# A helical minibinder against a DUF3077 protein

The target is a DUF3077 domain-containing protein from Pseudomonadaceae, and the sequence used here may be just one domain of it.

Target sequence: MQAKTLKSLIADHGVSFDAATIMNALVKTGHAEVFQYPSTTGSGVMKSFKRLTDQAEHLGVNKASMGHPFKTEPKFYAETFADLLNVVVCQLHEETAALAAAREGLEAV

The site combines several strands with their adjoining loops. The binder, 85 residues long, faces it with two helices and an N-terminal loop.

Starting binder: SDDEDGDLGGLSPKARRRLMKRNLKVMVKDFAQFVDDMKEAGSPDAEDKIEERMDSAAKWYRNNFGADAAKEFRRQAEAVLKARQ

Here is the predicted structure of the unmutated complex.
């Protein structure tokens, strides 16, 4: 399967979600993780990138970044992009449902 | 030793060791994917690029976590290469 950038897939399909919203939902569901590492300058500054976990192996792959010793960028399969969007929609729905439930509890007697 | 540049700005020794271990697991896994990608592409310089990435990552490890950590990364990365022969 050919893997493409999120921006390319979003553009190809006219998707309303931006890449950050998609990646944040993937992190919240365990399909992606934040990998933290120290800066090469030795200043103690922590850097990070997001990478796909094993849970997301059918959705995409972590491809090496040019010119970095180990950083990767996630790429996603066009074939399963609809499944990826379902993960995002389900996560966002759960967030709105949780807010609605919390409000209902405050207003209920 | 070359590991003197690896000051991580206030991390306790225990926190630094945990960070080193987490980084190691991910870096070896993502190195394995890079090796598989290079083999799938069939690039004539694949072996050179694989060695270059492994050496660059080991140097990063030496600078941030010291020579012993770099040796352990290289040991695991070499095991990845051997398993794929």
């Amino acid at each position: 399967m050919q893997a493409k950038t999120l921006k390319s897939l979003i553009a190809d399909h006219g998707v309303s979600f931006d890449a950050a919203t998609i990646m944040n939902a993937l992190v919240k569901t365990g399909h992606a993780e934040v990998f933290q590492y120290p800066s090469t300058t030795g200043s103690g500054v922590m850097k990070s990138f997001k990478r796909l976990t094993d849970q997301a192996e059918h959705l995409g792959v972590n491809k090496a970044s040019m010119g970095h010793p180990f950083k990767t960028e996630p790429k996603f399969y066009a074939e399963t992009f609809a499944d990826l969007l379902n993960v995002v929609v389900c996560q966002l729905h759960e967030e709105t449902a949780a807010l609605a439930a919390a409000r209902e509890g405050l207003e209920a007697v | 030793s070359d590991d003197e540049d690896g000051d991580l700005g206030g991390l306790s020794p225990k926190a630094r060791r945990r960070l080193m271990k987490r980084n190691l697991k991910v870096m070896v896994k993502d190195f394995a994917q890079f090796v598989d990608d290079m083999k799938e592409a069939g690039s004539p310089d694949a072996e050179d690029k694989i060695e270059e990435r492994m050496d660059s990552a080991a140097k990063w490890y030496r600078n941030n976590f010291g020579a012993d950590a770099a040796k352990e990364f290289r040991r695991q990365a070499e095991a990845v290469l051997k398993a794929r022969q």

The target's strands present Phe35, Arg51 and Lys63 to binder helix 1, while its loops present Pro38, Pro69 and Phe70 to helix 2. All structures and binding effects here are computed estimates that experiments would have to confirm. Every change is made in the binder, and each mutant is compared with the parent sequence, meaning the best design up to that point.

## Helix 1 and the N-terminal loop

Asn23Glu puts a charge on helix 1, where the asparagine rests against target Phe35. The mutant is predicted to bind far more weakly, and no reliable complex emerges. A carboxylate is probably harder than a neutral amide to strip of water beside an aromatic ring.

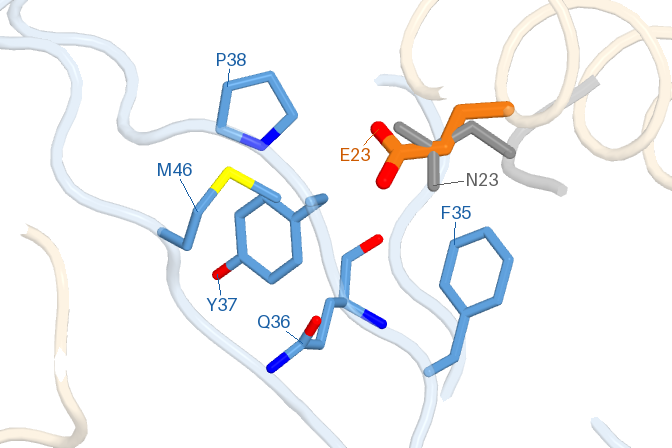
Asn23Glu near target Phe35 and Tyr37, with the old side chain gray, the new one orange and target residues blue. Each close-up shows one of several predicted models, with close polar atoms joined by dashes; only those that persist from model to model count as bonds in the text.

Asp30Asn/Asp37Glu alters two acids on the same helix. Asp30 forms a salt bridge with target Arg51 and touches Thr72, while Asp37 pairs with target Lys63. This mutant falls far behind in the prediction, with no convincing placement on the target. Removing one charge and displacing the other may upset both bridges, though the effects cannot be separated here.

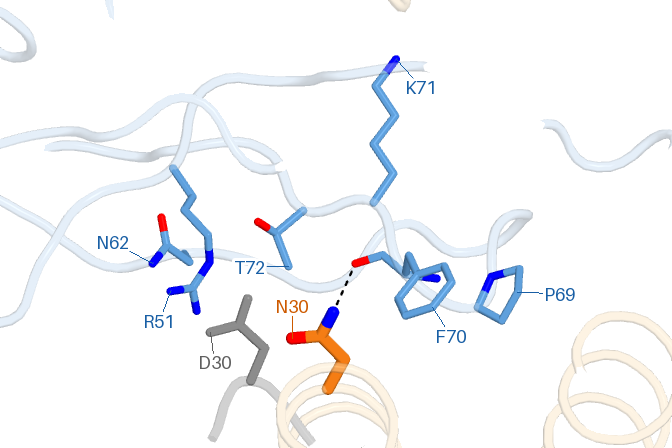
Asp30Asn, with target Arg51, Phe70 and Thr72.

Asp5Thr lies in the N-terminal loop, where the aspartate has no lasting contact with the target. Predicted binding is essentially unchanged, so the parent stays. The threonine finds no partner either, as one might expect outside the interface.

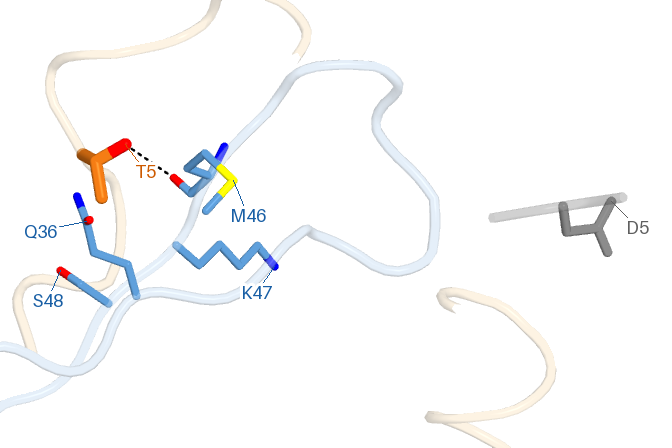
Asp5Thr near target Met46 and Lys47, with the old binder superimposed on the new pose.

## Helix 2 and the target's loops

Ser56Ala removes a hydroxyl that sits against target Pro69. The mutant comes out ahead in the prediction and becomes the parent sequence. Alanine keeps the proline contact, although binder Trp60 loses touch with target Thr40. A methyl group plausibly suits the nonpolar proline ring, and alanine also favors a helix.

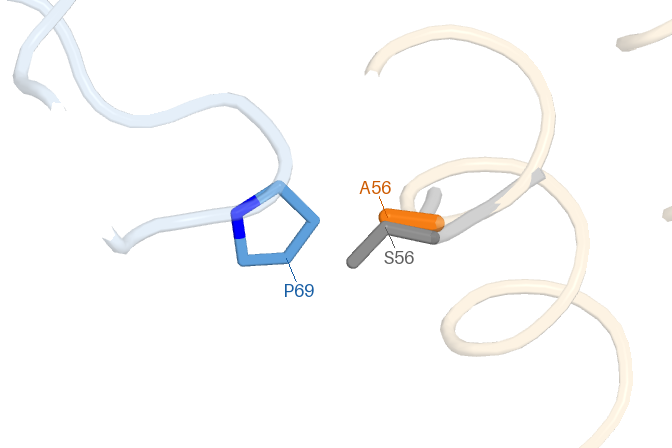
Ser56Ala beside target Pro69.

One turn along, Trp60Met replaces an indole lying against target Tyr37, Pro38 and Phe70. Tighter binding is predicted, and the methionine is carried forward. It keeps Pro38 and Phe70 and trades Tyr37 for Thr40. Elsewhere, binder Leu8 and Asn63 gain hydrogen bonds to the backbone of target Gly44 and Thr40 respectively, and binder Arg53 swaps a backbone bond from target His68 to Pro69. A slimmer, flexible side chain may let the partners settle together more comfortably.

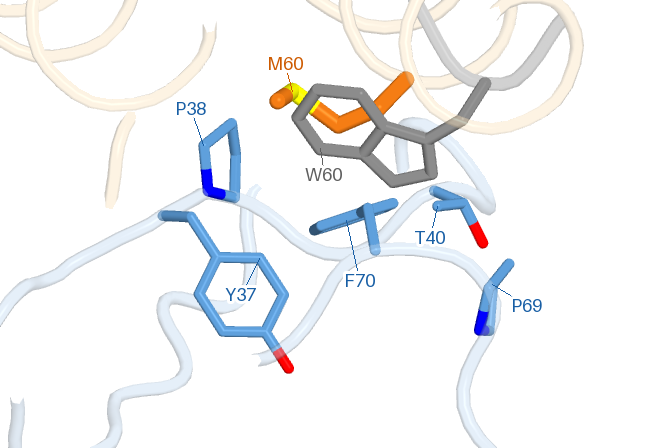
Trp60Met among target Tyr37, Pro38, Thr40 and Phe70.

## The strand-facing side of helix 1

Asp37Glu, now on its own, lengthens the acid that pairs with target Lys63. The mutant is predicted to bind much more weakly. Glutamate still touches the lysine, but the salt bridge is gone and binder Arg53 comes off target Ala64. In this parent, the extra methylene seems to carry the charge out of position.

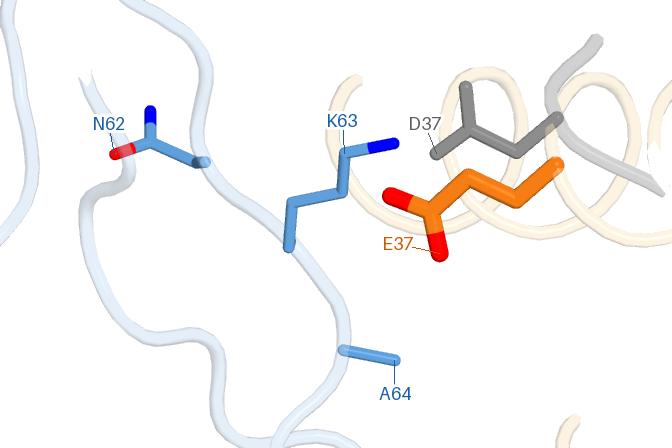
Asp37Glu beside target Lys63 and Ala64.

Leu19Asn substitutes an amide for a leucine nestled against target Met46. It comes out behind in the prediction. Asparagine makes no persistent contact, so the likely cost is the loss of a small hydrophobic patch.

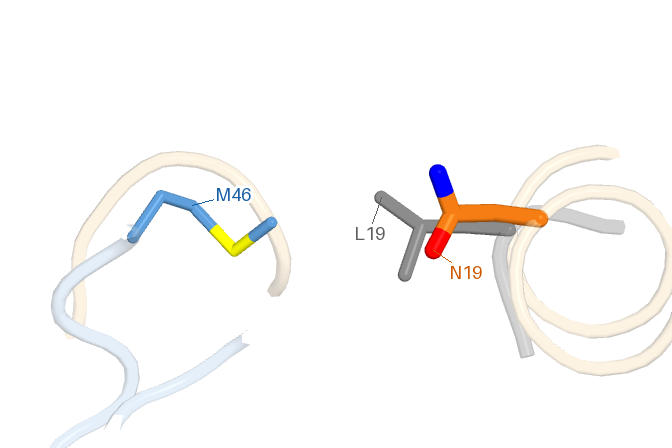
Leu19Asn next to target Met46.

Lys29Tyr replaces the lysine that forms a salt bridge with target Asp54. Weaker binding is predicted. The tyrosine only grazes target Arg51 and Asp54, and a new contact between binder Met60 and target Tyr37 apparently cannot make up for the lost charge pair.

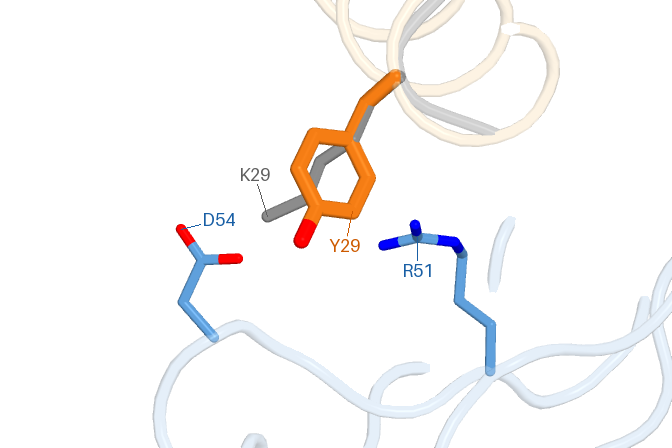
Lys29Tyr, with target Arg51 and Asp54.

## Around target Pro69

Ala56Ile enlarges the side chain resting on target Pro69. This mutant lands behind the parent in the prediction, even though isoleucine reaches target Phe70 as well. Binder Arg53 loses its contact with target Ala64, which suggests that the branched side chain nudges the helix out of place.

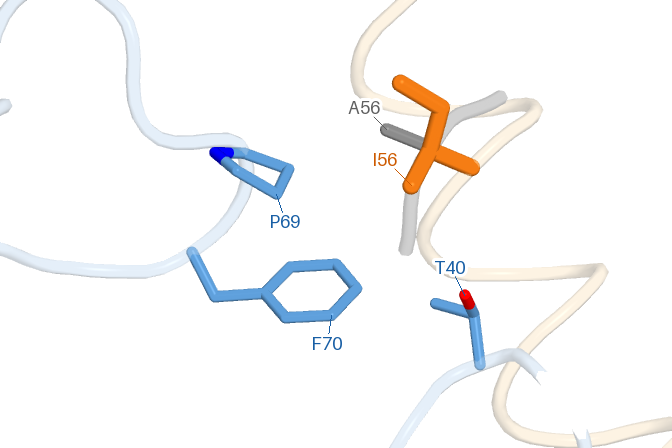
Ala56Ile against target Pro69 and Phe70.

Arg53Leu replaces an arginine that lies against target Ala64, Pro69 and Phe70 and hydrogen-bonds to the backbone from Pro69 to Lys71. The mutant is predicted to bind far more weakly and has no well-defined bound position. Leucine offers nothing to the loop's carbonyls, so an anchor has probably been lost.

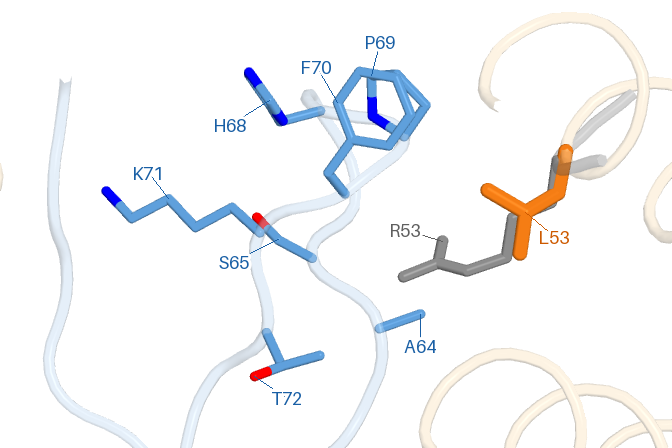
Arg53Leu beside the target segment from Ala64 to Thr72.

Asp30Glu/Asp37Glu/Arg53Gln lengthens the acids paired with target Arg51 and Lys63 and puts an amide in place of the loop-binding arginine. It trails by a wide margin in the prediction, again without a credible complex. Glutamine may be too short to stand in for arginine, but Asp37Glu was already costly alone, so the blame cannot be assigned.

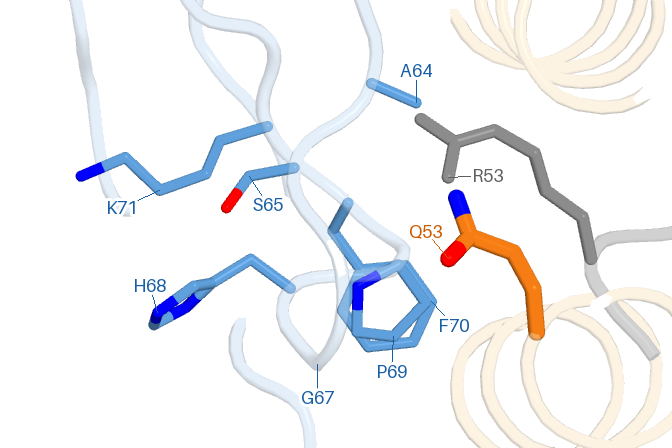
Arg53Gln near target His68, Pro69, Phe70 and Lys71.

## The N-terminal loop and the helix 2 face

Asp7Thr/Leu24Met/Met60Phe spans three regions. Asp7 brushes target Gly44 to Met46, Leu24 has no regular target partner, and Met60 sits against target Pro38, Thr40 and Phe70. Much weaker binding is predicted. Thr7 remains marginal and Met24 stays clear of the target. Phe60 adds target Tyr37, but binder Asn63 loses its hydrogen bond to target Thr40. That bond was also absent with tryptophan, which makes the ring a suspect, though its effect is not isolated.

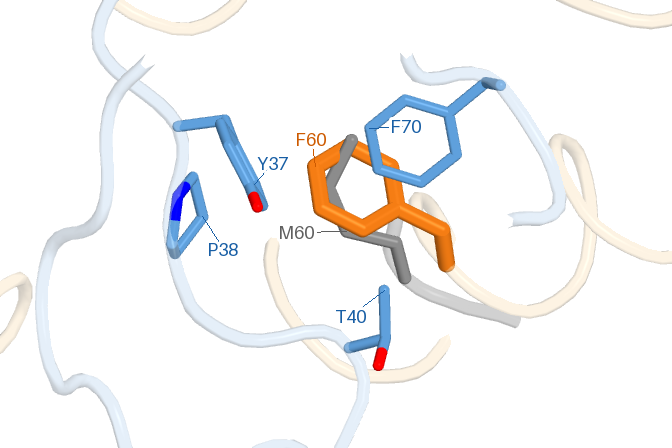
Met60Phe among target Tyr37, Pro38, Thr40 and Phe70.

Asp7Thr/Tyr61Phe combines the same loop change with removal of a hydroxyl from a helix 2 tyrosine that has no stable target contact. The mutant comes out ahead in the prediction, and both changes enter the parent sequence. Thr7 only skims the target and Phe61 stays away from it, so their own contacts do not explain the gain. The effect may be indirect: binder Asn23 and Met27 now reach target Tyr37, and binder Arg53 regains the backbone of target His68.

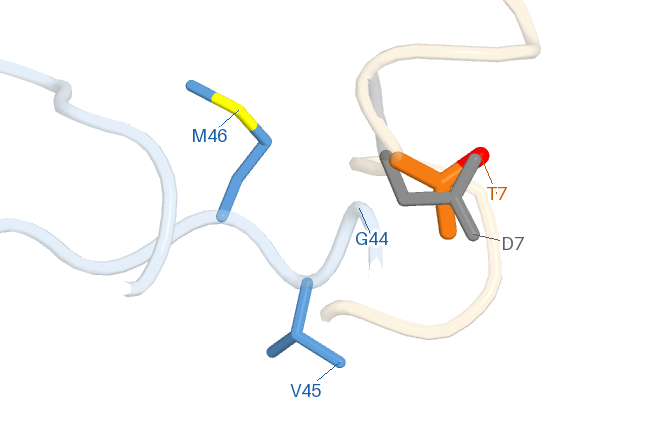
Asp7Thr near target Gly44, Val45 and Met46.

Arg53Phe puts a ring in place of the arginine, which now bonds to the target backbone from His68 to Lys71. The mutant drops far behind in the prediction. Phenylalanine still touches target Ala64 and Pro69 but makes none of those hydrogen bonds, and new binder contacts with target Met66 do not compensate. As with leucine, nonpolar packing seems a poor substitute for a guanidinium group.

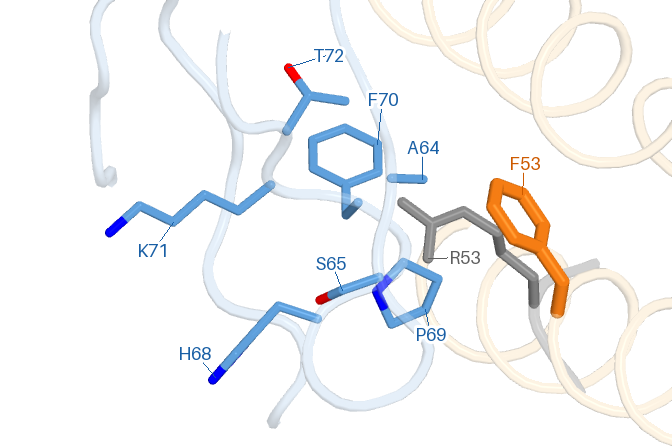
Arg53Phe beside target Ala64, His68, Pro69 and Phe70.

## Around target Phe70

Met27Ile/Ala56Ser changes the methionine touching target Phe35, Tyr37 and Phe70, and restores the serine facing target Pro69. The prediction puts it about level with the parent, which is retained. Ile27 keeps both phenylalanines but loses Tyr37, Ser56 still meets Pro69, and binder Arg53 drops its hydrogen bond to target Phe70. Since alanine earlier did better than serine, opposing effects could be cancelling.

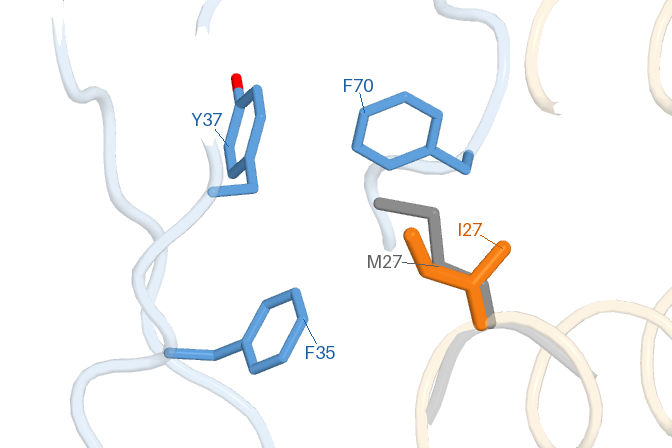
Met27Ile, with target Phe35, Tyr37 and Phe70.

Met27Ile/Asp30Asn/Asp37Glu alters that methionine together with the acids paired with target Arg51 and Lys63. This mutant is predicted to bind more tightly, and all three changes are carried forward. Ile27 lies against target Phe35 and Phe70. Both salt bridges disappear, but Asn30 hydrogen-bonds to the backbone of target Phe70, and Glu37 to that of target Ala64 while still touching Lys63.

The same two changes to the acids fared very badly in the starting design. Ile27 or the changes accumulated since may let the helix sit where backbone bonds can replace the charge pairs, but no single change can take the credit.

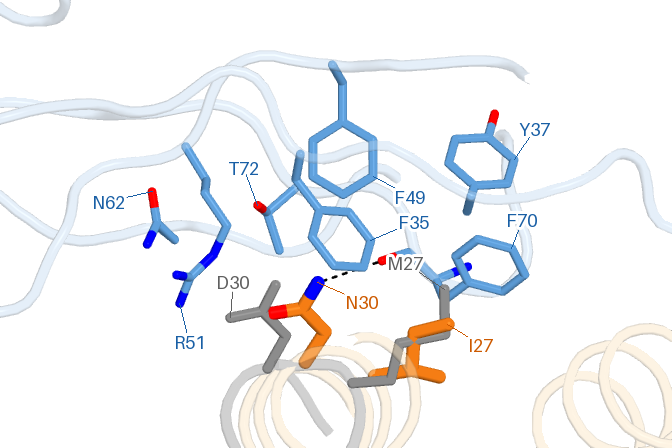
Asp30Asn and Met27Ile near target Phe35, Arg51, Phe70 and Thr72.

Ile27Met/Met60Trp restores two starting residues. Both current side chains touch target Phe70, with Ile27 also on target Phe35 and Met60 on target Pro38 and Thr40. Predicted binding is far weaker. Met27 holds only Phe70. Trp60 adds target Tyr37 and a hydrogen bond to the Pro38 backbone, yet binder Ala56 leaves target Pro69, and binder Lys59 and Asn63 lose target Thr40. A bulky ring may again be propping helix 2 away, although the change at 27 could contribute.

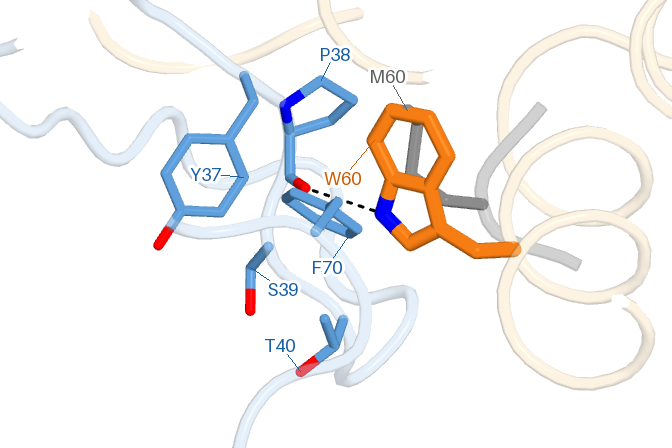
Met60Trp against target Tyr37, Pro38, Thr40 and Phe70.

## Target Thr40 and Phe35

Asn63Tyr replaces the amide that hydrogen-bonds to the backbone of target Thr40. The mutant is predicted to bind about as well as the parent, and the asparagine stays. Tyrosine lies along target Thr41 and Gly42, while binder Lys59 loses Thr40. The new packing may offset the lost contacts, so this hydrogen bond does not appear indispensable.

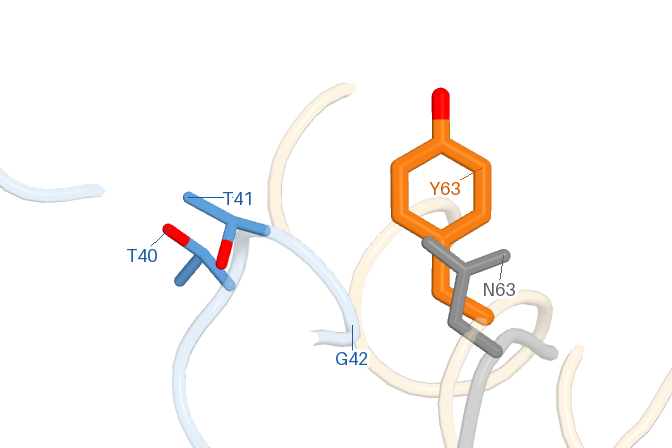
Asn63Tyr beside target Thr40, Thr41 and Gly42.

Val26Pro falls within helix 1, where valine touches target Phe35 and Arg51. It comes out far behind in the prediction. Proline keeps both contacts, but binder Arg22 loses its salt bridge with target Glu33. Lacking a backbone NH, proline probably distorts the helix and displaces the preceding turn.

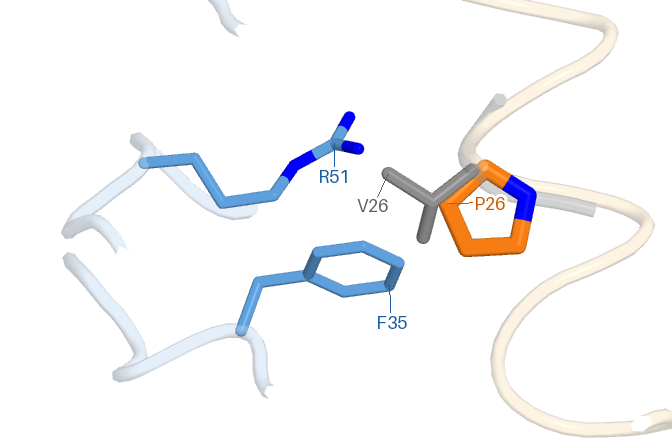
Val26Pro against target Phe35 and Arg51.

## What the target asks of a binder

The best design carries Asp7Thr/Met27Ile/Asp30Asn/Asp37Glu/Ser56Ala/Trp60Met/Tyr61Phe. It has a confidently modelled interface and is predicted to bind far more tightly than the starting binder.

Final binder: SDDEDGTLGGLSPKARRRLMKRNLKVIVKNFAQFVDEMKEAGSPDAEDKIEERMDAAAKMFRNNFGADAAKEFRRQAEAVLKARQ

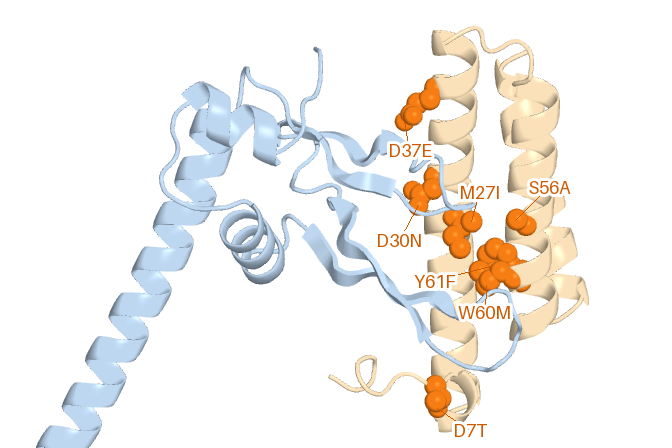
The final complex, with the target pale blue, the binder pale orange and side chains that differ from the start as orange spheres.

On binder helix 2, the predictions favor arginine at 53 to hydrogen-bond with the backbone of the target's Pro69 loop. They prefer a small side chain at 56, with alanine doing best, and a flexible methionine at 60 against target Pro38, Thr40 and Phe70. Position 63 accepts asparagine or tyrosine.

On binder helix 1, they favor leucine at 19 against target Met46, neutral asparagine at 23, and hydrophobic residues at 26 and 27 over target Phe35. Lysine at 29 supplies a partner for target Asp54. Positions 30 and 37 depend on context: aspartates form salt bridges with target Arg51 and Lys63, whereas the backbone-binding Asn30 and Glu37 come out ahead only alongside Ile27 in the later parent.

The predictions argue against replacing binder Arg53, placing an acid at 23 or a proline at 26, adding bulk at 56 and, less certainly, putting an aromatic ring at 60. At 56 and 60, a larger side chain can touch more of the target and still leave the design behind in the prediction.